# Side-chain swaps in a minibinder against excisionase

The target is excisionase from Actinomycetota.

Target sequence: MNNNQDNGKFLTVAEVAEMMRVSKMTVYRLVHSGELPAVRVGRSFRVHESAISAYLNSSTYAAG

Starting minibinder, 94 residues: SMTLEEVYEKYKKIIEEALEDAEENGTGEEMQDDFVSVLWFFIREASEAEGFTKGSYAELKERILALLEEKEDGLKNLEEYKRQLEKVMEMAEQ

Backbone model:
């Protein structure tokens, strides 16, 4: 997989999960609930880095 | 807005395409992630569709399970796909 195309401003679910230190399934749930804004690209989600920062800053504790 | 059946027919095609890709290209994490993503897109649209009820989760799960079982001989990680389906539906229903 070529990280240069995906590492600019938008991340894959796997990259988000690693960054937030949660499971990929937790990331999918957060996207589904609307708590983590994401865009659809084909059959996948992409999450902008700023959405991750905003989510973490608004949370009372880190998602596990 | 779409009816539940219309949403299902739309996503049936998308799911079938993702499973065909997995048969041709392998069932590594990327193909499994695509399947899970499509399931969540499907559930989101289905939950907003006309005719959706809490009982629909079980019905939709059974329909997708049938699609997976059609791939029994071609999809080498079939049991993992079934487990992912179960987990997604369980989480969505909460």

Every structure and every effect on binding described here is a computed prediction, with no laboratory measurement behind it.

Design 1. Let's talk about F41W, in the binder's second helix. It makes no real difference to predicted binding. The swap trades a phenyl ring for a larger indole, but the binder has no reliable position on the target with either ring, so there are no contacts to compare. The starting sequence remains the reference, meaning the best design so far and the one on which the next swaps are made.

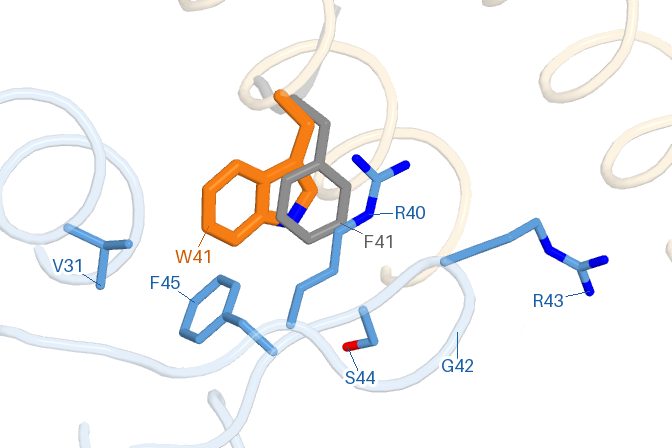
The F41W swap with target Arg40, Arg43 and Phe45, showing the old side chain in gray, the new one in orange and target residues in blue. In every panel, a dashed line is a polar contact in that particular model; the text follows the consensus of the predictions, so the two can differ.

Design 2. With I14A, the binder is predicted to hold the target about as firmly as before. Cutting this helix 1 isoleucine back to a methyl group removes hydrophobic bulk, but the docking is uncertain both before and after, so we learn little about what the position does. The reference keeps Ile14.

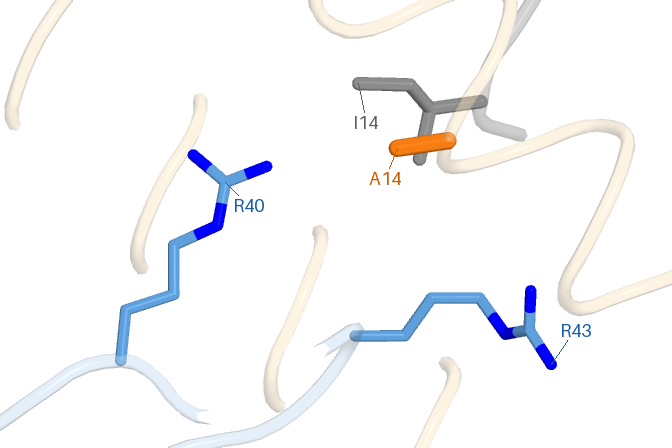
The I14A swap, shown with target Arg40 and Arg43.

Design 3. In this binder, D21E, F41Q and K76E together leave predicted binding essentially unaltered. They lengthen an acid in helix 1, replace a ring with an amide in helix 2 and reverse a charge in a loop. The complex still has no dependable arrangement, and a neutral total doesn't tell us that each swap is neutral. The set is not carried forward.

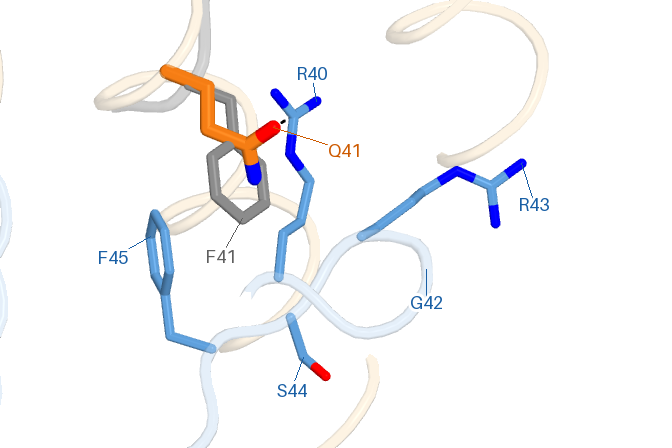
The F41Q swap with target Arg40 and the stretch from Gly42 to Phe45.

Design 4. With E30Y, D34Q and W40S installed, the design is expected to be an inferior binder. Helix 2 gives up two negative charges and a large indole while gaining a tyrosine. Either loss could matter against a target with basic and aromatic side chains, but neither version docks convincingly enough to say. The reference stays as it is.

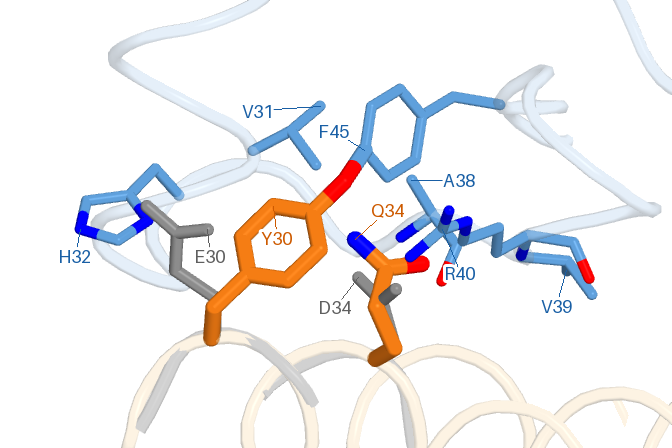
D34Q and E30Y with target His32, Arg40 and Phe45, the old binder superimposed on the new pose.

Design 5. Let's talk about D33Q. It hurts predicted binding. An acid in helix 2 becomes a longer, neutral amide, so this is another design that removes negative charge from that helix and fares worse. That suggests the charge is useful, although the placement is too uncertain to identify a partner for it. Asp33 stays.

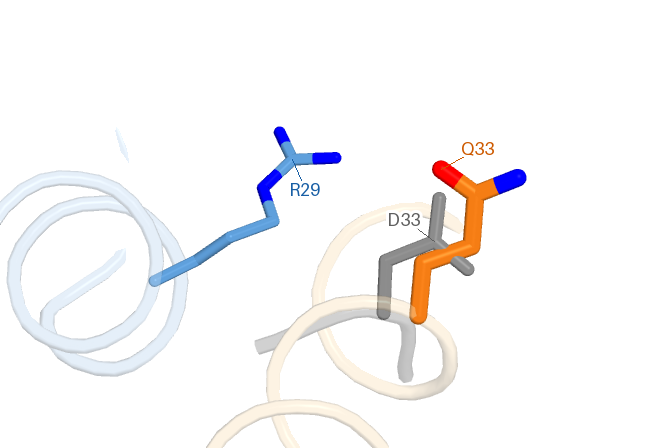
D33Q with target Arg29, the old binder superimposed on the new pose.

Design 6. With S47E, the binder is predicted to hold the target more firmly. The complex now has a credible arrangement, in which Glu47 on helix 2 hydrogen-bonds to target His32. Glutamate reaches farther than serine and its carboxylate is a good partner for an imidazole NH, so it plausibly helps fix the register of the helix. S47E is carried forward in the new reference.

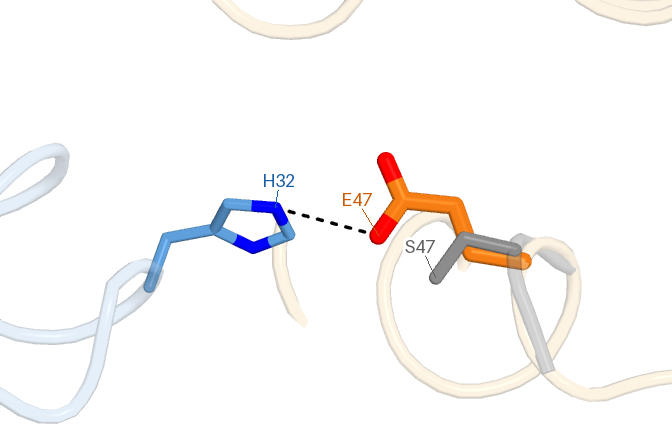
The S47E swap, shown with target His32.

Design 7. In this binder, D21W, V36E and W40Y sharply reduce predicted binding. In the reference, binder Asp21 forms a salt bridge with target Arg43, binder Val36 rests against target Tyr28, and binder Trp40 lies against target Tyr28, His32 and Phe45. The swaps remove the bridging acid, put a charge beside an aromatic face and shrink the central ring, and the docking becomes uncertain again. Any of the three could be responsible, and none is kept.

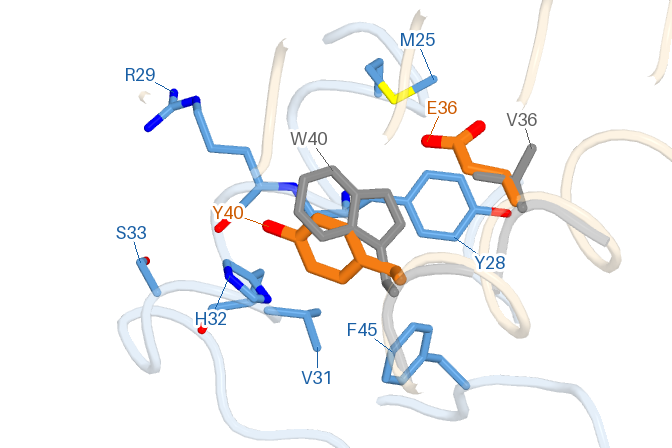
W40Y and V36E with target Tyr28, His32 and Phe45, the variant superimposed on the reference pose.

Design 8. With E17W installed, the design is expected to be a far inferior binder. Glu17, in helix 1, only grazes target Arg43, yet with tryptophan there the binder has no well-defined placement. So light a contact doesn't explain so large a loss. Perhaps the acid helps attract the arginine from a distance, or the indole crowds it. The reference keeps Glu17.

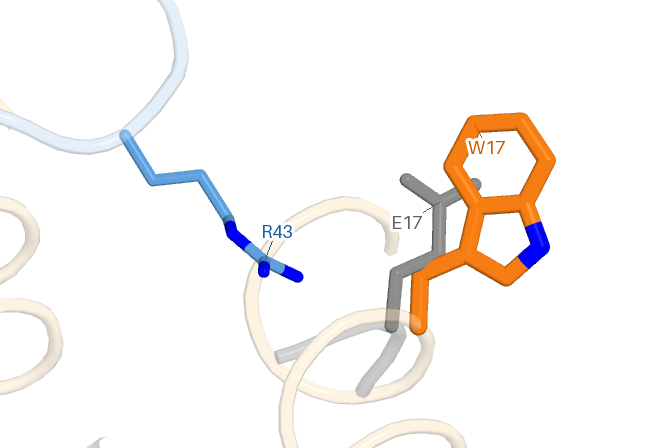
E17W with target Arg43, the variant superimposed on the reference pose.

Design 9. Let's talk about A18Q, E29M and D34N. Together they hurt predicted binding. In the reference, Ala18 of helix 1 sits against target Arg43, and Glu29 of helix 2 pairs with target Lys24. Binder Asp34 lies along target Arg43, forms a salt bridge with it and hydrogen-bonds to target Ser44. The variant can't be placed reliably. Neutralizing two acids and enlarging a small residue next to the arginine are both reasonable suspects, but we can't separate them, and all three swaps are dropped.

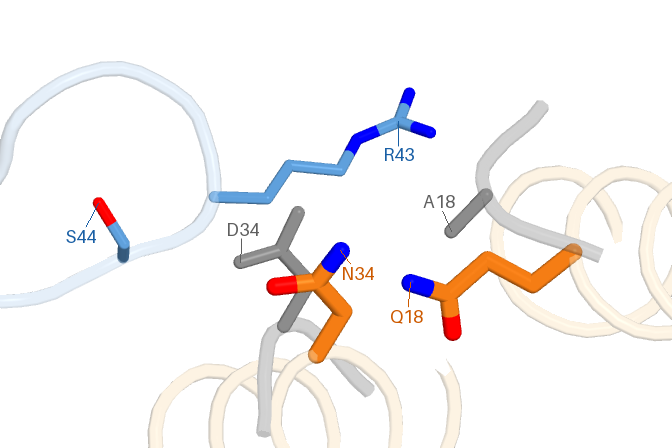
D34N and A18Q, shown with target Arg43 and Ser44.

Design 10. With E45D, the modelled binder holds the target about as firmly as the reference does. Glu45 in helix 2 only brushes target Arg40, and the shorter aspartate finds no steady partner. Elsewhere, binder Trp40 picks up contact with target Met25, while binder Arg44 loses its hydrogen bond to the backbone of target Val31. With the charge preserved, these small shifts seem to balance out. The reference is unchanged.

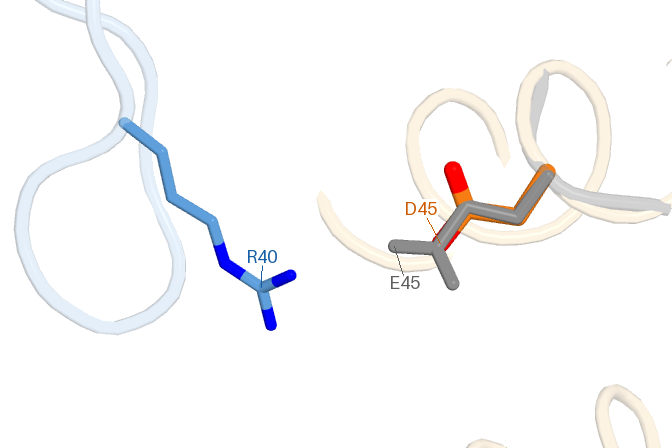
The E45D swap, shown with target Arg40.

Design 11. In this binder, R44Q, E45D and K87Q greatly boost predicted binding. Binder Arg44 hydrogen-bonds to the backbone of target Val31 and His32, whereas its replacement, Gln44, hydrogen-bonds to target Arg40 and leans on target Phe45. Binder Asp45 now makes a salt bridge with that same arginine. In helix 4, Gln87 touches target Met25 as the lysine does, and elsewhere binder Asp34 loses its bond to target Ser44. Since E45D alone is neutral, a likely reading is that removing the neighboring positive charge lets target Arg40 engage both the amide and the acid, though a contribution from K87Q can't be excluded. All three swaps enter the reference.

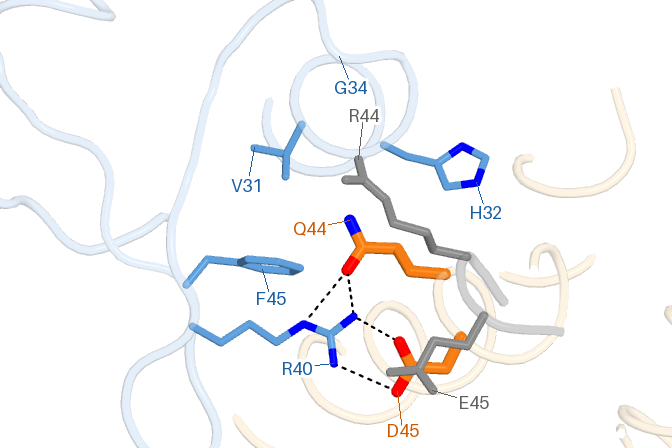
R44Q and E45D with target Val31, His32, Arg40 and Phe45.

Design 12. With D45M installed, the design is predicted to be a much poorer binder. Methionine cannot keep the salt bridge to target Arg40 and makes no lasting contact of its own. Binder Gln44 also loses its hydrogen bond to that arginine, and binder Ala18 comes away from target Arg43. A new contact between binder Trp40 and target Arg29 doesn't compensate. The acid appears to hold the arginine where the neighboring amide can reach it, and Asp45 stays.

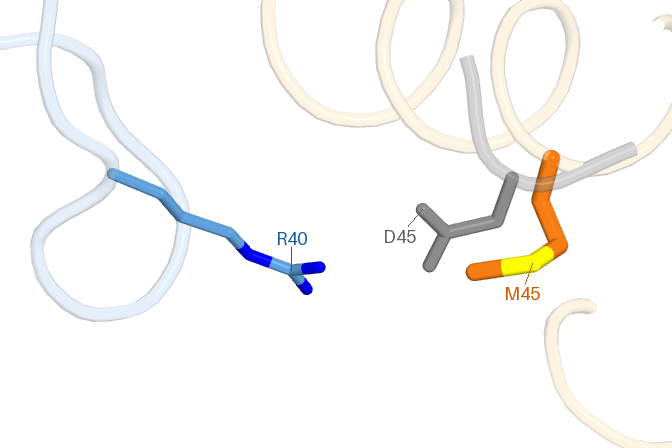
The D45M swap, shown with target Arg40.

Design 13. Let's talk about F41Q, this time by itself. It helps predicted binding. Binder Phe41 lies against target Arg40, Arg43, Ser44 and Phe45. Glutamine keeps most of that packing and adds hydrogen bonds to the backbone of target Gly42 and Ser44, which a phenyl ring cannot make. Nearby, binder Ser37 gives up a hydrogen bond to target Tyr28 and contact with target Phe45, instead resting against that tyrosine and bonding to the backbone of target Arg43. Binder Ile14 gains packing on this arginine as binder Asp34 loses it. An amide seems well suited to the exposed backbone where the target's loop joins a strand. The same swap brings no gain in design 3, perhaps because the binder is not yet seated there, or because the accompanying swaps offset it. F41Q joins the reference.

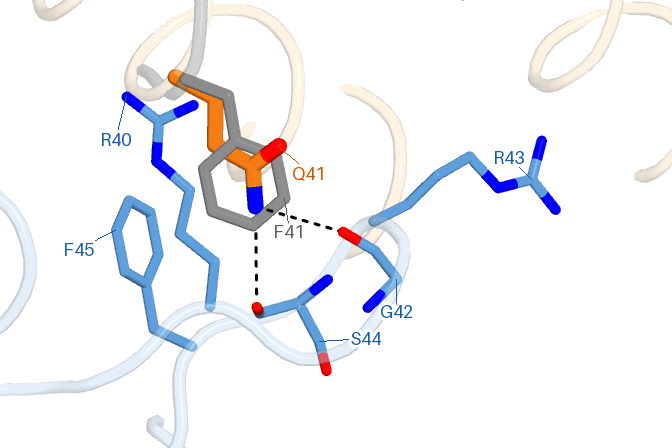
The F41Q swap with target Arg40, Gly42, Arg43, Ser44 and Phe45.

Design 14. With V38Y, the binder is predicted to hold the target far less firmly. Both side chains contact target Arg43 from helix 2, but with tyrosine the salt bridge from binder Asp21 to that arginine is gone. Binder Gln41 abandons the backbone of target Gly42 and Ser44 for bonds to target Arg40 and the Arg43 backbone, and binder Lys10 ends up close to the like charge of target Arg40. The large ring probably forces the surrounding polar network to rearrange. Val38 stays.

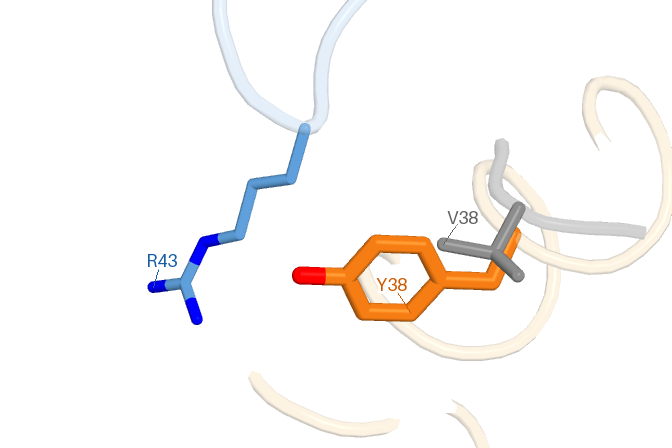
The V38Y swap, shown with target Arg43.

Design 15. In this binder, M91Q strongly reduces predicted binding. From helix 4, Met91 lies against target Met25 and Arg29, while glutamine keeps only the Met25 contact. The two side chains are similar in length, which points to polarity as the problem: a thioether suits another methionine and the aliphatic stem of an arginine, whereas an amide is costly to pull out of water without a partner. The reference keeps Met91.

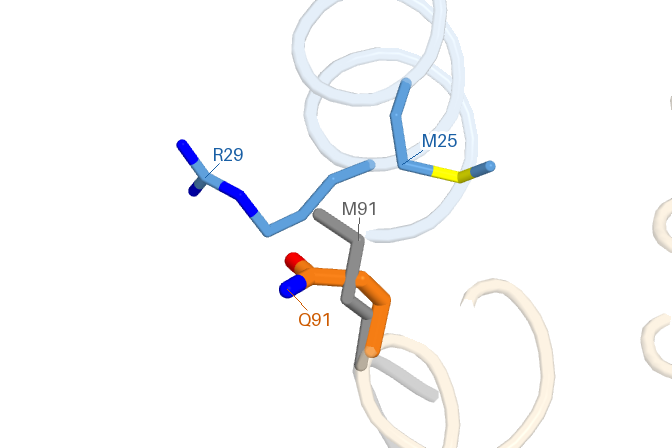
The M91Q swap, shown with target Met25 and Arg29.

Design 16. With E29K installed, the design is expected to be a roughly equivalent binder. Although Glu29 forms a salt bridge with target Lys24 in an earlier reference, it only skims that residue in the current one, and lysine does the same. The position is probably exposed enough for water to screen either charge. The swap is not adopted.

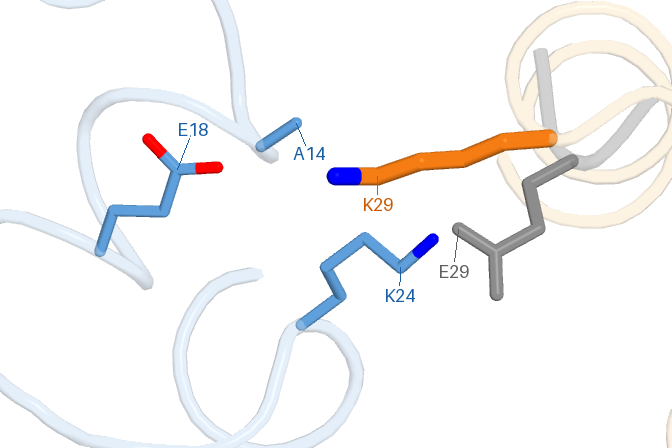
The E29K swap with target Ala14, Glu18 and Lys24.

Design 17. Let's talk about Q87N. It weakens predicted binding. Gln87 in helix 4 rests on target Met25, and asparagine, one methylene shorter, hardly reaches it. Lysine also makes this contact in an earlier reference, so the packing appears to depend more on length than on the end group. Gln87 stays.

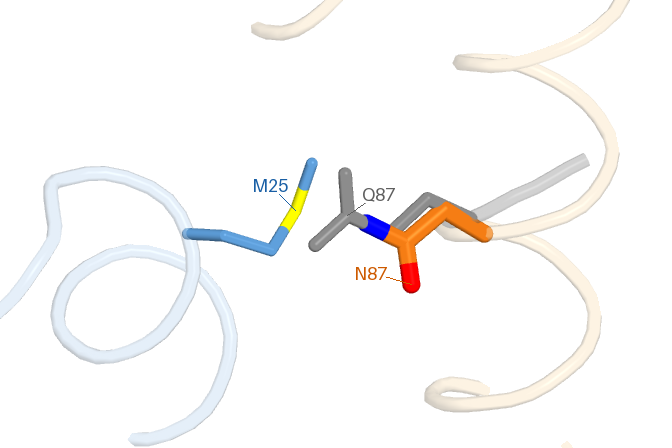
The Q87N swap, shown with target Met25.

Design 18. With S37Y, the binder's predicted hold on the target is much weaker. Binder Ser37 fits against target Tyr28 and hydrogen-bonds to the backbone of target Arg43, and with tyrosine the complex loses any trustworthy arrangement. Helix 2 presumably runs too close to the target here to admit a ring, and a tyrosine hydroxyl would sit too far out to stand in for that of serine. The reference keeps Ser37.

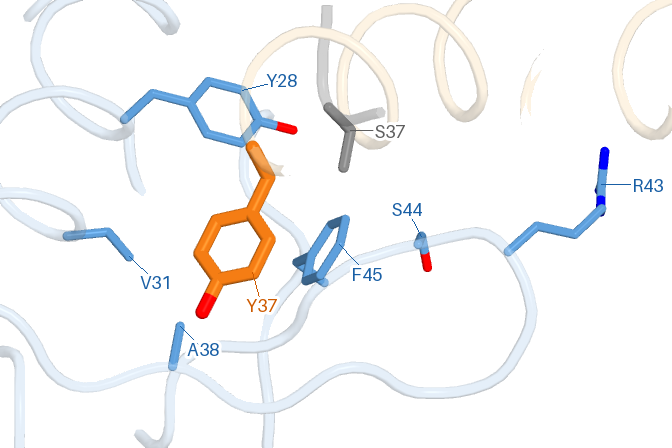
The S37Y swap with target Tyr28, Arg43, Ser44 and Phe45.

Design 19. In this binder, D21E, W40M and Q44R greatly reduce predicted binding. Binder Glu21 preserves the salt bridge with target Arg43. Binder Met40 still meets target Tyr28, His32 and Phe45, but lacks the tryptophan's reach to target Met25 and Arg29. Binder Arg44 makes only glancing contacts and replaces a hydrogen-bond partner of target Arg40 with a like charge. Elsewhere, binder Val36 leaves target Met25 and binder Ser37 loses its hold on target Tyr28 and the Arg43 backbone, although binder Met91 gains target His32. The contacts cast most suspicion on positions 40 and 44 without isolating either, and none of the swaps is kept.

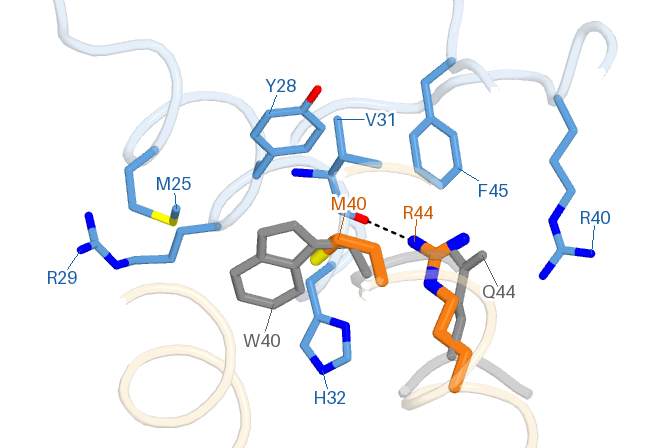
W40M and Q44R with target Met25, Tyr28, Arg29, His32, Arg40 and Phe45.

The best design overall is design 13, which carries F41Q, R44Q, E45D, S47E and K87Q. It is predicted to bind far better than the starting sequence, and its interface is modelled with confidence.

Final sequence: SMTLEEVYEKYKKIIEEALEDAEENGTGEEMQDDFVSVLWQFIQDAEEAEGFTKGSYAELKERILALLEEKEDGLKNLEEYKRQLEQVMEMAEQ

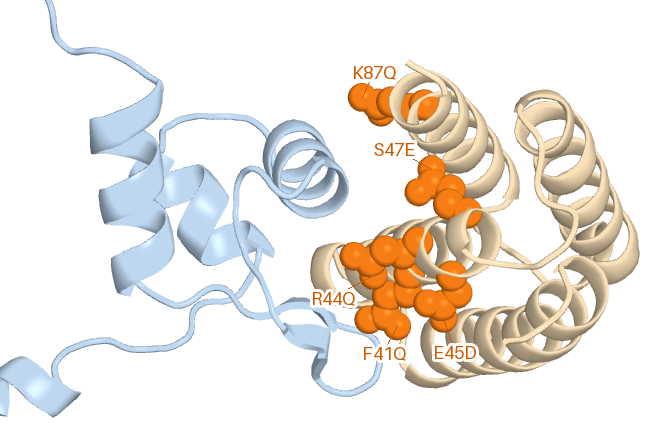
The whole final complex, with the target in pale blue, the binder in pale orange and the side chains that differ from the start as orange spheres.

The predictions favor a binder that lays helix 2 across the site and meets the target's basic residues with acids and hydrogen-bonding groups. Target Arg40 takes a salt bridge from binder Asp45 and hydrogen bonds from binder Gln44 and Tyr11. Target Arg43 pairs with binder Asp21 and Asp34, with binder Ile14 and Val38 alongside. Binder Asp33 pairs with target Lys24, and binder Glu47 reaches target His32. At binder position 41, once the helix is seated, an amide that bonds to the target's backbone is preferred over phenylalanine.

They also favor broad nonpolar cover for the target helix bearing Met25, Tyr28 and Arg29. Binder Trp40 spans these residues and extends to target His32 and Phase45, supported by binder Val36. Helix 4 closes over target Met25 with Val88, a side chain of glutamine's reach at position 87 and a hydrophobic Met91.

The swaps to avoid, by these predictions, are large aromatics at binder positions 17, 37 and 38, loss of the acid at 33 or 45, a shorter side chain at 87 and a polar amide at 91. Replacing Trp40 or restoring Arg44 also looks unfavorable, though that evidence comes only from combined swaps. Position 29, which scarcely meets the target, tolerates either charge.